# Side-chain swaps in a minibinder for a SnoaL-like domain protein

The target is a SnoaL-like domain protein from Sphingomonadales.

Target sequence: MEQEEIGQLRATVRKMQDRQDILDCIVREARGRDRHDSALTASCYWPDGWDEHGPSITGASEYPERANAGHAAFFSATSHSLTNHSCELDGDDAVCETYVLGALLSKDGSRCILSPGRYIDHMQRREGEWRIKARRTIVDMALEGSAEWLATPALKGFLKGTWDAADVSYARPVVIGADGERWQQQMQDR

Starting binder: MSIEVEVYRLEGPNKYLVIIRDKETGKTKEIIVDLNDPEDWEKLAKASFDVSPRAPFAVMLPFGV

Structure prediction before any mutation:
């Protein structure tokens, strides 16, 4: 390949890698909050960065623990599902819009808040790493409903998430365990 | 929704006056919280539940997404 073609390929691969790294950072940040992994959440922000959640503006050094404290005070589980994502890359800066579906389970397990929203992120690359410099959070909708189906027999035996290292997502290798509540009575007749 | 929440920023980092009011019953709680203090988050949750035991989550919506 000619030198010019190699240079164009390297530039293309760099842009693809930057977009992937940016998205991975935003995904890891949501996981950090949903697992109460403050170190993971913190690693997704620059130390001089900021998070805006409505009336609350929090520095990046304080935000991970503050988010965990707020969620733990009201809920027993959270899920921040990221969906539509766009990224306007410009050198070592990017602007992202990421849609988020927040689902928050009450402590007694009876109610769920469902809150579709968006993150508007200024991402910044420093020393080869992309992190959040500033996040603005938008709430588009807020719904509340029953979560009683979680306690039904149909969901008995499903693994439940935890806010510590016991969460099954940390286990390696990924294998189906012998433990768990199975439908053994039905399977015994086979 | 019968629950009103007012939040006032106080002097000092992350200090807020939160006023939670049920318009139908008139029940009101006022609390000063440091949002970097987990115990103050628990106080806020208790106050919200005391005012509105059937719908205590309104104060959390700005913080929970």

Every structure and binding outcome here is a prediction from a modeled interface, not a measurement.

## Trial 1

Two binder loop residues change, Asn14 to His and Asn36 to Tyr. Both asparagines hydrogen-bond to target Glu62, and Asn14 also bonds to target Arg66.

Predicted binding is far weaker, so the starting design remains the parent, the design on which the next swaps are made. The variant has no reliable placement on the target. The rings may fit this polar patch poorly, but either swap could be responsible.

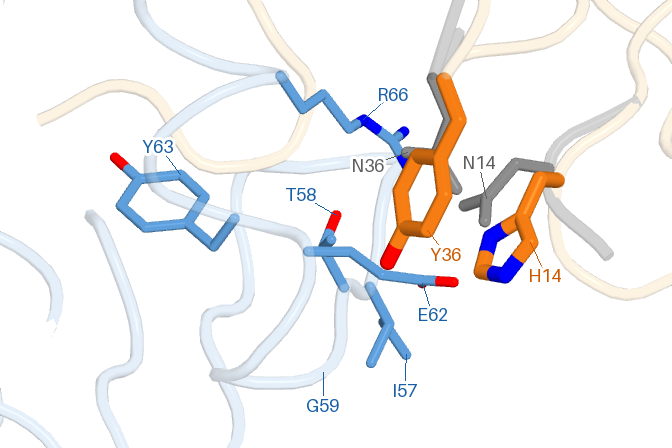
Asn14 to His and Asn36 to Tyr are overlaid on the parent's pose near target Glu62 and Arg66, with old side chains gray, new ones orange and target residues blue. Each close-up shows one of several predicted models, with close polar atoms joined by dashes; only those that persist from model to model count as bonds in the text.

## Trial 2

The swap is Trp41 to Lys, in the binder's first helix. The tryptophan lies against target Ala69, Gly70 and Phe74.

Computed binding goes down sharply, and the parent stays. No dependable complex emerges. Alanine and glycine leave a flat patch on the target helix, which a broad ring probably covers better than a thin, charged chain.

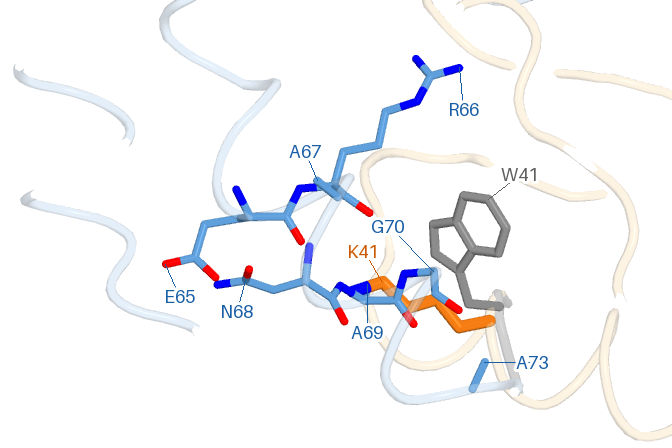
Trp41 to Lys is overlaid on the parent's pose beside target Ala69 and Gly70.

## Trial 3

The binder's second helix takes Phe57 to Lys and Phe63 to Asn. Phe57 sits among target Phe75, Ser106, Arg111, Ile113 and Glu144, while Phe63 touches target Ser56.

The pair is predicted to be strongly deleterious and is dropped. The new contacts are uncertain, but losing two nonpolar rings is a likely cause.

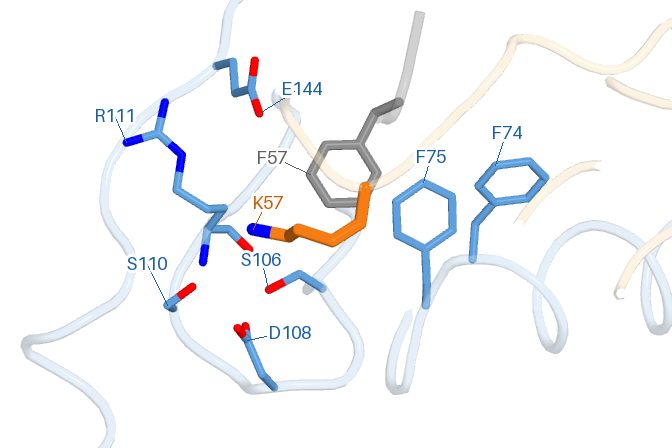
Phe57 to Lys is overlaid on the parent's pose near target Phe75, Arg111 and Glu144.

## Trial 4

This trial combines Leu35 to Gln in a binder loop with Leu44 to Ile in the first helix. Leu35 rests on target Arg66, and Leu44 grazes target Phe74.

Predicted affinity is much lower, leaving the parent in place. The model finds no convincing arrangement. Glutamine may cover the arginine's nonpolar stem less well, or the β-branched isoleucine may strain the helix.

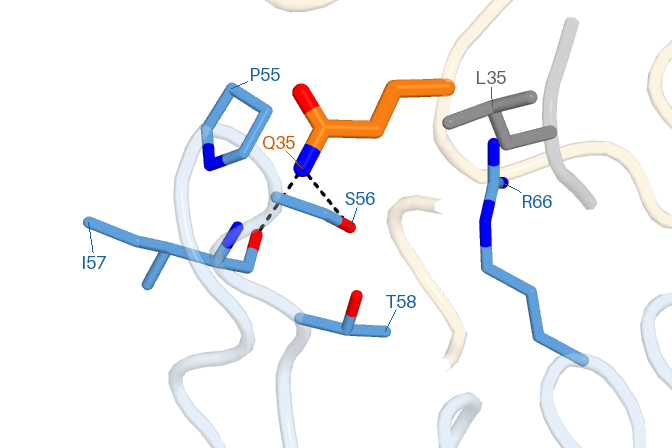
Leu35 to Gln is shown with target Pro55, Ile57 and Arg66.

## Trial 5

The binder swaps are Asn14 to Val and, in the first helix, Glu42 to Thr. Asn14 hydrogen-bonds to target Glu62 and Arg66. Glu42 touches target Ala73 and forms a salt bridge with target Lys107.

Predicted affinity decreases greatly, and neither swap is kept. The binding geometry is unresolved. Lost polar contacts or threonine's weak preference for helices could contribute.

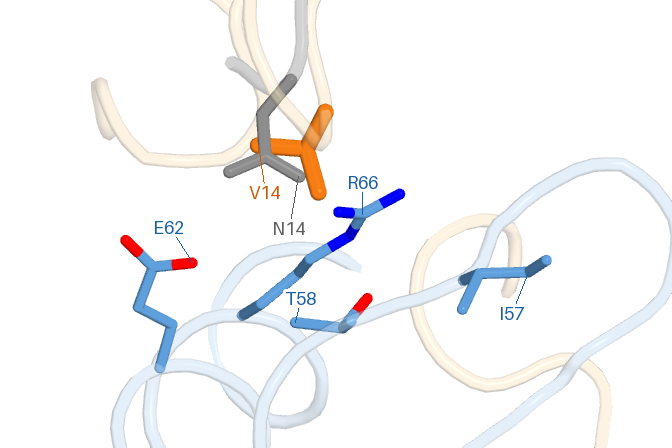
Asn14 to Val is overlaid on the parent's pose near target Glu62 and Arg66.

## Trial 6

The swap is Ala45 to Leu, in the binder's first helix. The alanine meets target Ala73 and Phe74.

Computed binding goes down, so alanine stays. The variant cannot be placed with confidence, but the two helices plausibly approach too closely here to admit leucine.

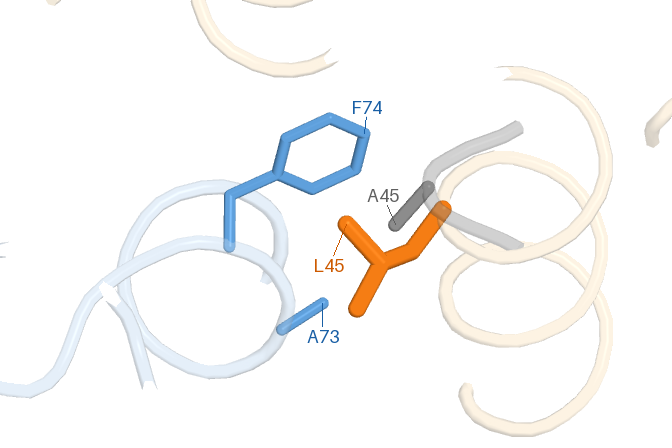
Ala45 to Leu is shown opposite target Ala73 and Phe74.

## Trial 7

The binder receives Phe57 to Asp and Phe63 to His. In the parent, Phe57 occupies the site around target Phe75, Ile113 and Glu144, and Phe63 meets target Ser56.

Predicted binding is weaker, and the parent is retained. There is no trustworthy structure to inspect. Aspartate could in principle pair with target Arg111, but it probably cannot replace the ring's nonpolar surface.

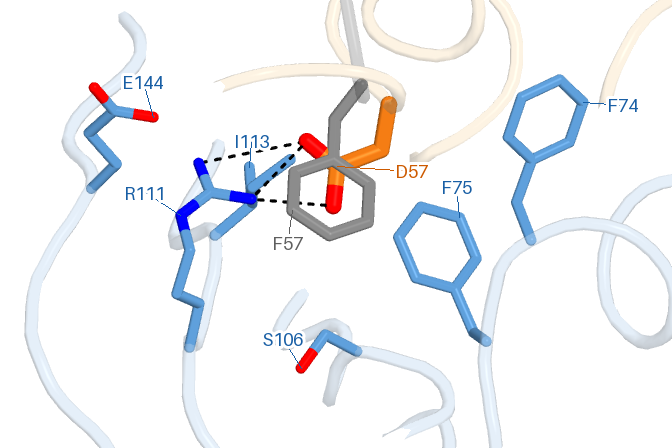
Phe57 to Asp is shown among target Phe75, Arg111, Ile113 and Glu144.

## Trial 8

The same binder positions now take Phe57 to Ser and Phe63 to Ser. The old rings contact the target's Phe75 site and Ser56, respectively.

These swaps are predicted to be deleterious and are discarded, with the binder's placement again uncertain. Positive, negative and neutral polar replacements at position 57 all lose ground, suggesting a need for hydrophobic contact. Position 63 changes each time too, so its share is unknown.

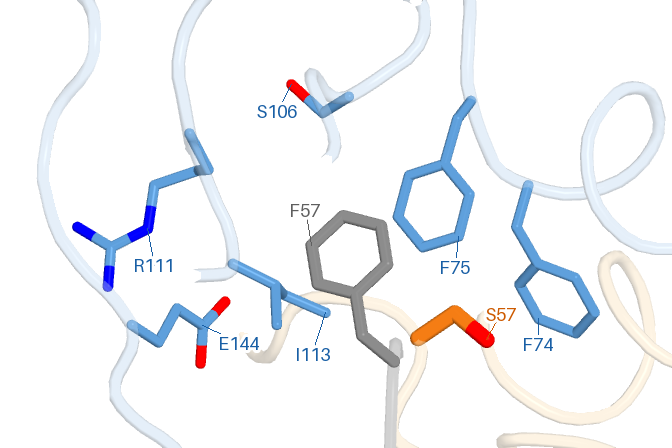
Phe57 to Ser is overlaid on the parent's pose near target Phe75, Ser106 and Ile113.

## Trial 9

Binder Trp41 to Phe is paired with Pro56 to Tyr in the second helix. Trp41 covers target Ala69, Gly70 and Phe74, and Pro56 lightly brushes that same Phe74.

Predicted affinity is lower, and the parent stands. No clear binding mode appears. The smaller ring may cover too little surface, or replacing proline may alter the second helix.

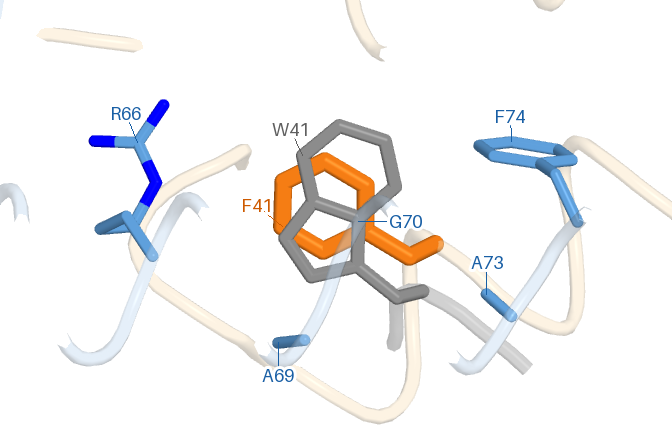
Trp41 to Phe is shown beside target Ala69, Gly70 and Phe74.

## Trial 10

The swaps are Asn14 to Ser and Val65 to Ile, the latter at the binder's C-terminus. Asn14 hydrogen-bonds to target Glu62 and Arg66. Val65 touches target Val139 and makes a backbone hydrogen bond to target His53.

Predicted affinity increases, and this variant becomes the parent. Ser14 only skims target Arg66, so the Asn14 bonds are dispensable in this setting. Ile65 contacts target Val100, Ser115, Gly117, Thr137 and Val139, with backbone hydrogen bonds to target Arg33, His53 and Tyr119.

Elsewhere, binder Asn36 gains a hydrogen bond to target Arg66, and binder Ser48 and Phe63 reach target Phe74 and His53, respectively. Binder Leu61 leaves target Ala142. Fuller packing by isoleucine is a plausible explanation, although neither swap is tested alone.

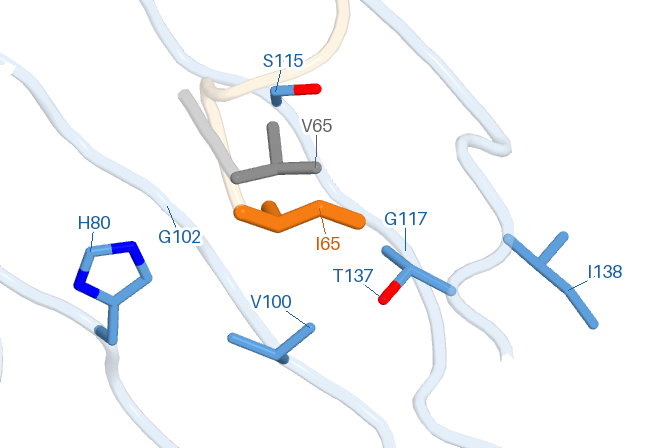
Val65 to Ile is shown among target Val100, Ser115, Gly117 and Thr137.

## Trial 11

Two binder loop positions change, Asn36 to Ser and Gly64 to Lys. Asn36 hydrogen-bonds to target Glu62 and Arg66, while Gly64 makes glancing contact with target His80, Gly102, Leu104 and Ser115.

Computed binding goes down steeply, and both swaps are dropped. The model yields no credible complex. Lysine may be too large for the space around glycine, and serine may be too short to preserve the hydrogen bonds.

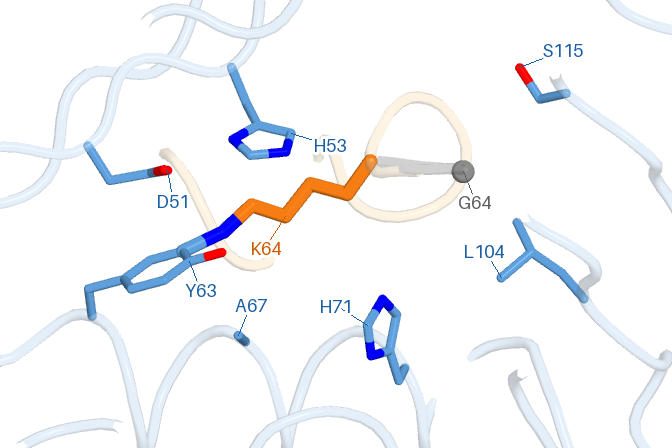
Gly64 to Lys is shown with target His53, His71, Leu104 and Ser115.

## Trial 12

The swap is Pro62 to Ile, in the binder's second helix. The proline has only marginal contact with target His53 and Val139.

It is predicted to be beneficial, and Ile62 joins the parent. The new side chain rests against target Pro55. Binder Leu44 and Pro56 now engage target Phe74, and binder Arg54 forms a salt bridge with target Glu144. Binder Glu42, Ser48 and Leu61 lose their respective contacts with target Lys107, Phe74 and Ile113.

Isoleucine adds nonpolar surface and restores a backbone NH, which may let the helix settle more favorably.

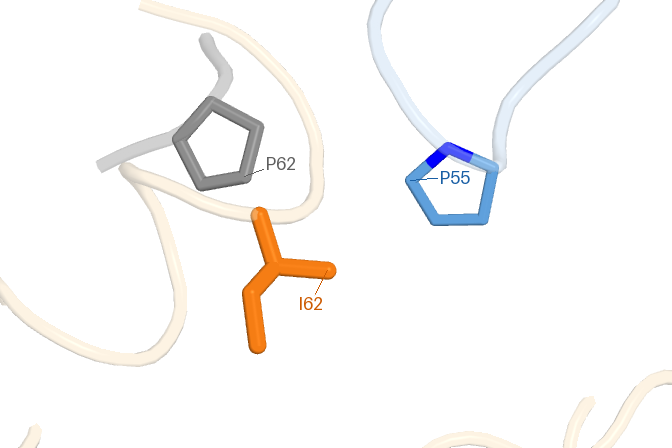
Pro62 to Ile is shown next to target Pro55.

## Trial 13

The binder takes Leu35 to Tyr and Phe57 to Trp. Leu35 lies along target Arg66, and Phe57 contacts target Phe75, Ser106, Arg111, Ile113 and Glu144.

Predicted binding is much weaker, so the parent is unchanged. The variant's position is unresolved. Both replacements are bulkier, and crowding at either site could explain the loss.

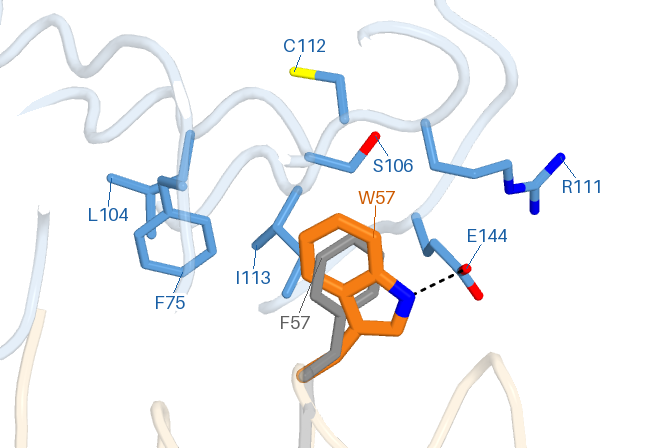
Phe57 to Trp is shown among target Phe75, Arg111, Ile113 and Glu144.

## Trial 14

The swaps are Tyr16 to Phe in the binder's second strand and Phe49 to Leu in its first helix. Tyr16 just reaches target Arg66, and Phe49 has no consistent partner on the target.

Computed binding goes up, and both swaps carry forward. Phe16 only grazes target Pro55, while Leu49 still lacks a lasting contact. The contacts do not explain the gain, which might arise from packing within the binder.

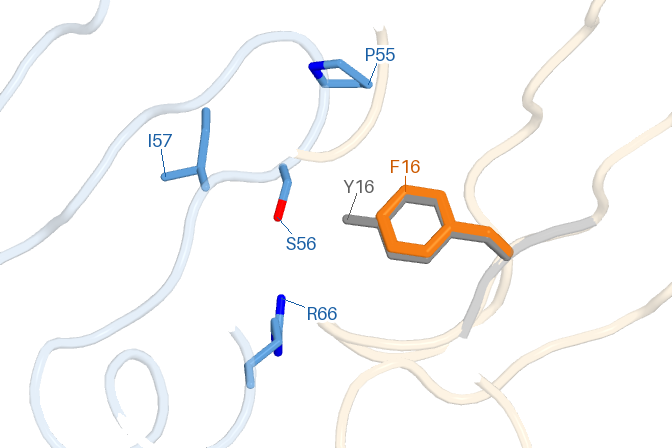
Tyr16 to Phe is shown near target Pro55 and Arg66.

## Trial 15

This trial joins binder Trp41 to Phe with Ile65 to Phe. In the current parent, Trp41 covers target Arg66, Ala69, Gly70 and Phe74. Ile65 now touches target Leu104, Ile113 and Ser115, with a backbone hydrogen bond to target His53.

Predicted affinity is far lower, and the parent stays. Phe41 loses target Phe74 but keeps the other contacts. Phe65 moves to target Gly70 and Phe74, making a backbone hydrogen bond to target His71. Binder Gly64 loses its own bond to that histidine, and binder Pro38 separates from target Ala69.

The terminal ring may be too bulky for the isoleucine's site, while Phe41 may be too small to span its patch. Their effects cannot be separated.

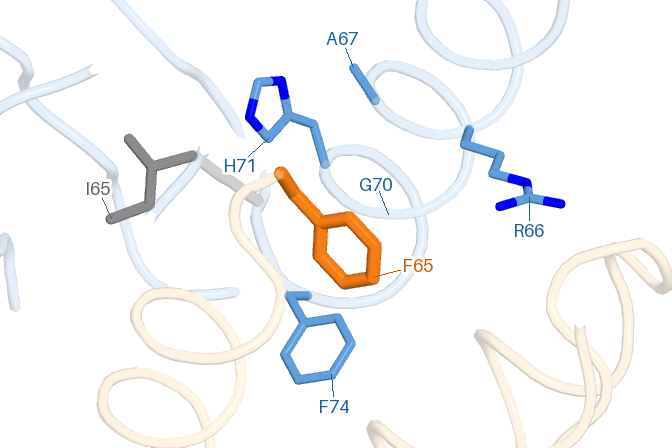
Ile65 to Phe is shown near target Gly70, His71 and Phe74, with the parent overlaid on the new pose.

## What the predictions favor

The best design comes from trial 14 and has far stronger predicted binding than the start. It carries Asn14 to Ser, Tyr16 to Phe, Phe49 to Leu, Pro62 to Ile and Val65 to Ile.

Final binder: MSIEVEVYRLEGPSKFLVIIRDKETGKTKEIIVDLNDPEDWEKLAKASLDVSPRAPFAVMLIFGI

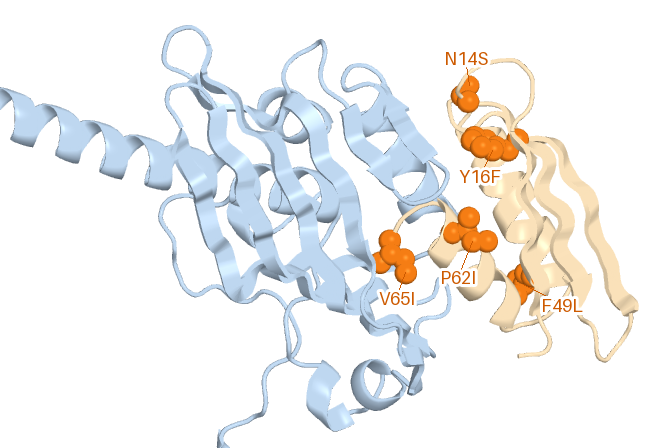
The final complex shows the target in pale blue and the binder in pale orange, with side chains that differ from the start as orange spheres.

The predictions favor a closely fitted nonpolar face over target Ala69 through Phe75. On the binder, this means a broad tryptophan at 41, a small alanine at 45 and phenylalanine at 57, supported by Leu44, Pro56, Val59 and Met60. Near the C-terminus, they favor isoleucine at 62, the only gain isolated to one swap, along with Phe63, a compact Gly64 and an aliphatic Ile65.

At the edges, binder Leu35 and Asn36 hold target Arg66, and binder Arg54 pairs with target Glu144. The hydrogen bonds of binder Asn14 and the salt bridge of binder Glu42 appear expendable.

Single swaps argue against lysine at binder position 41 and leucine at 45. Paired swaps argue, less directly, against polar residues at 57 and 63, phenylalanine at 41 or 65, tryptophan at 57, lysine at 64, and the replacements tried at 35 and 36.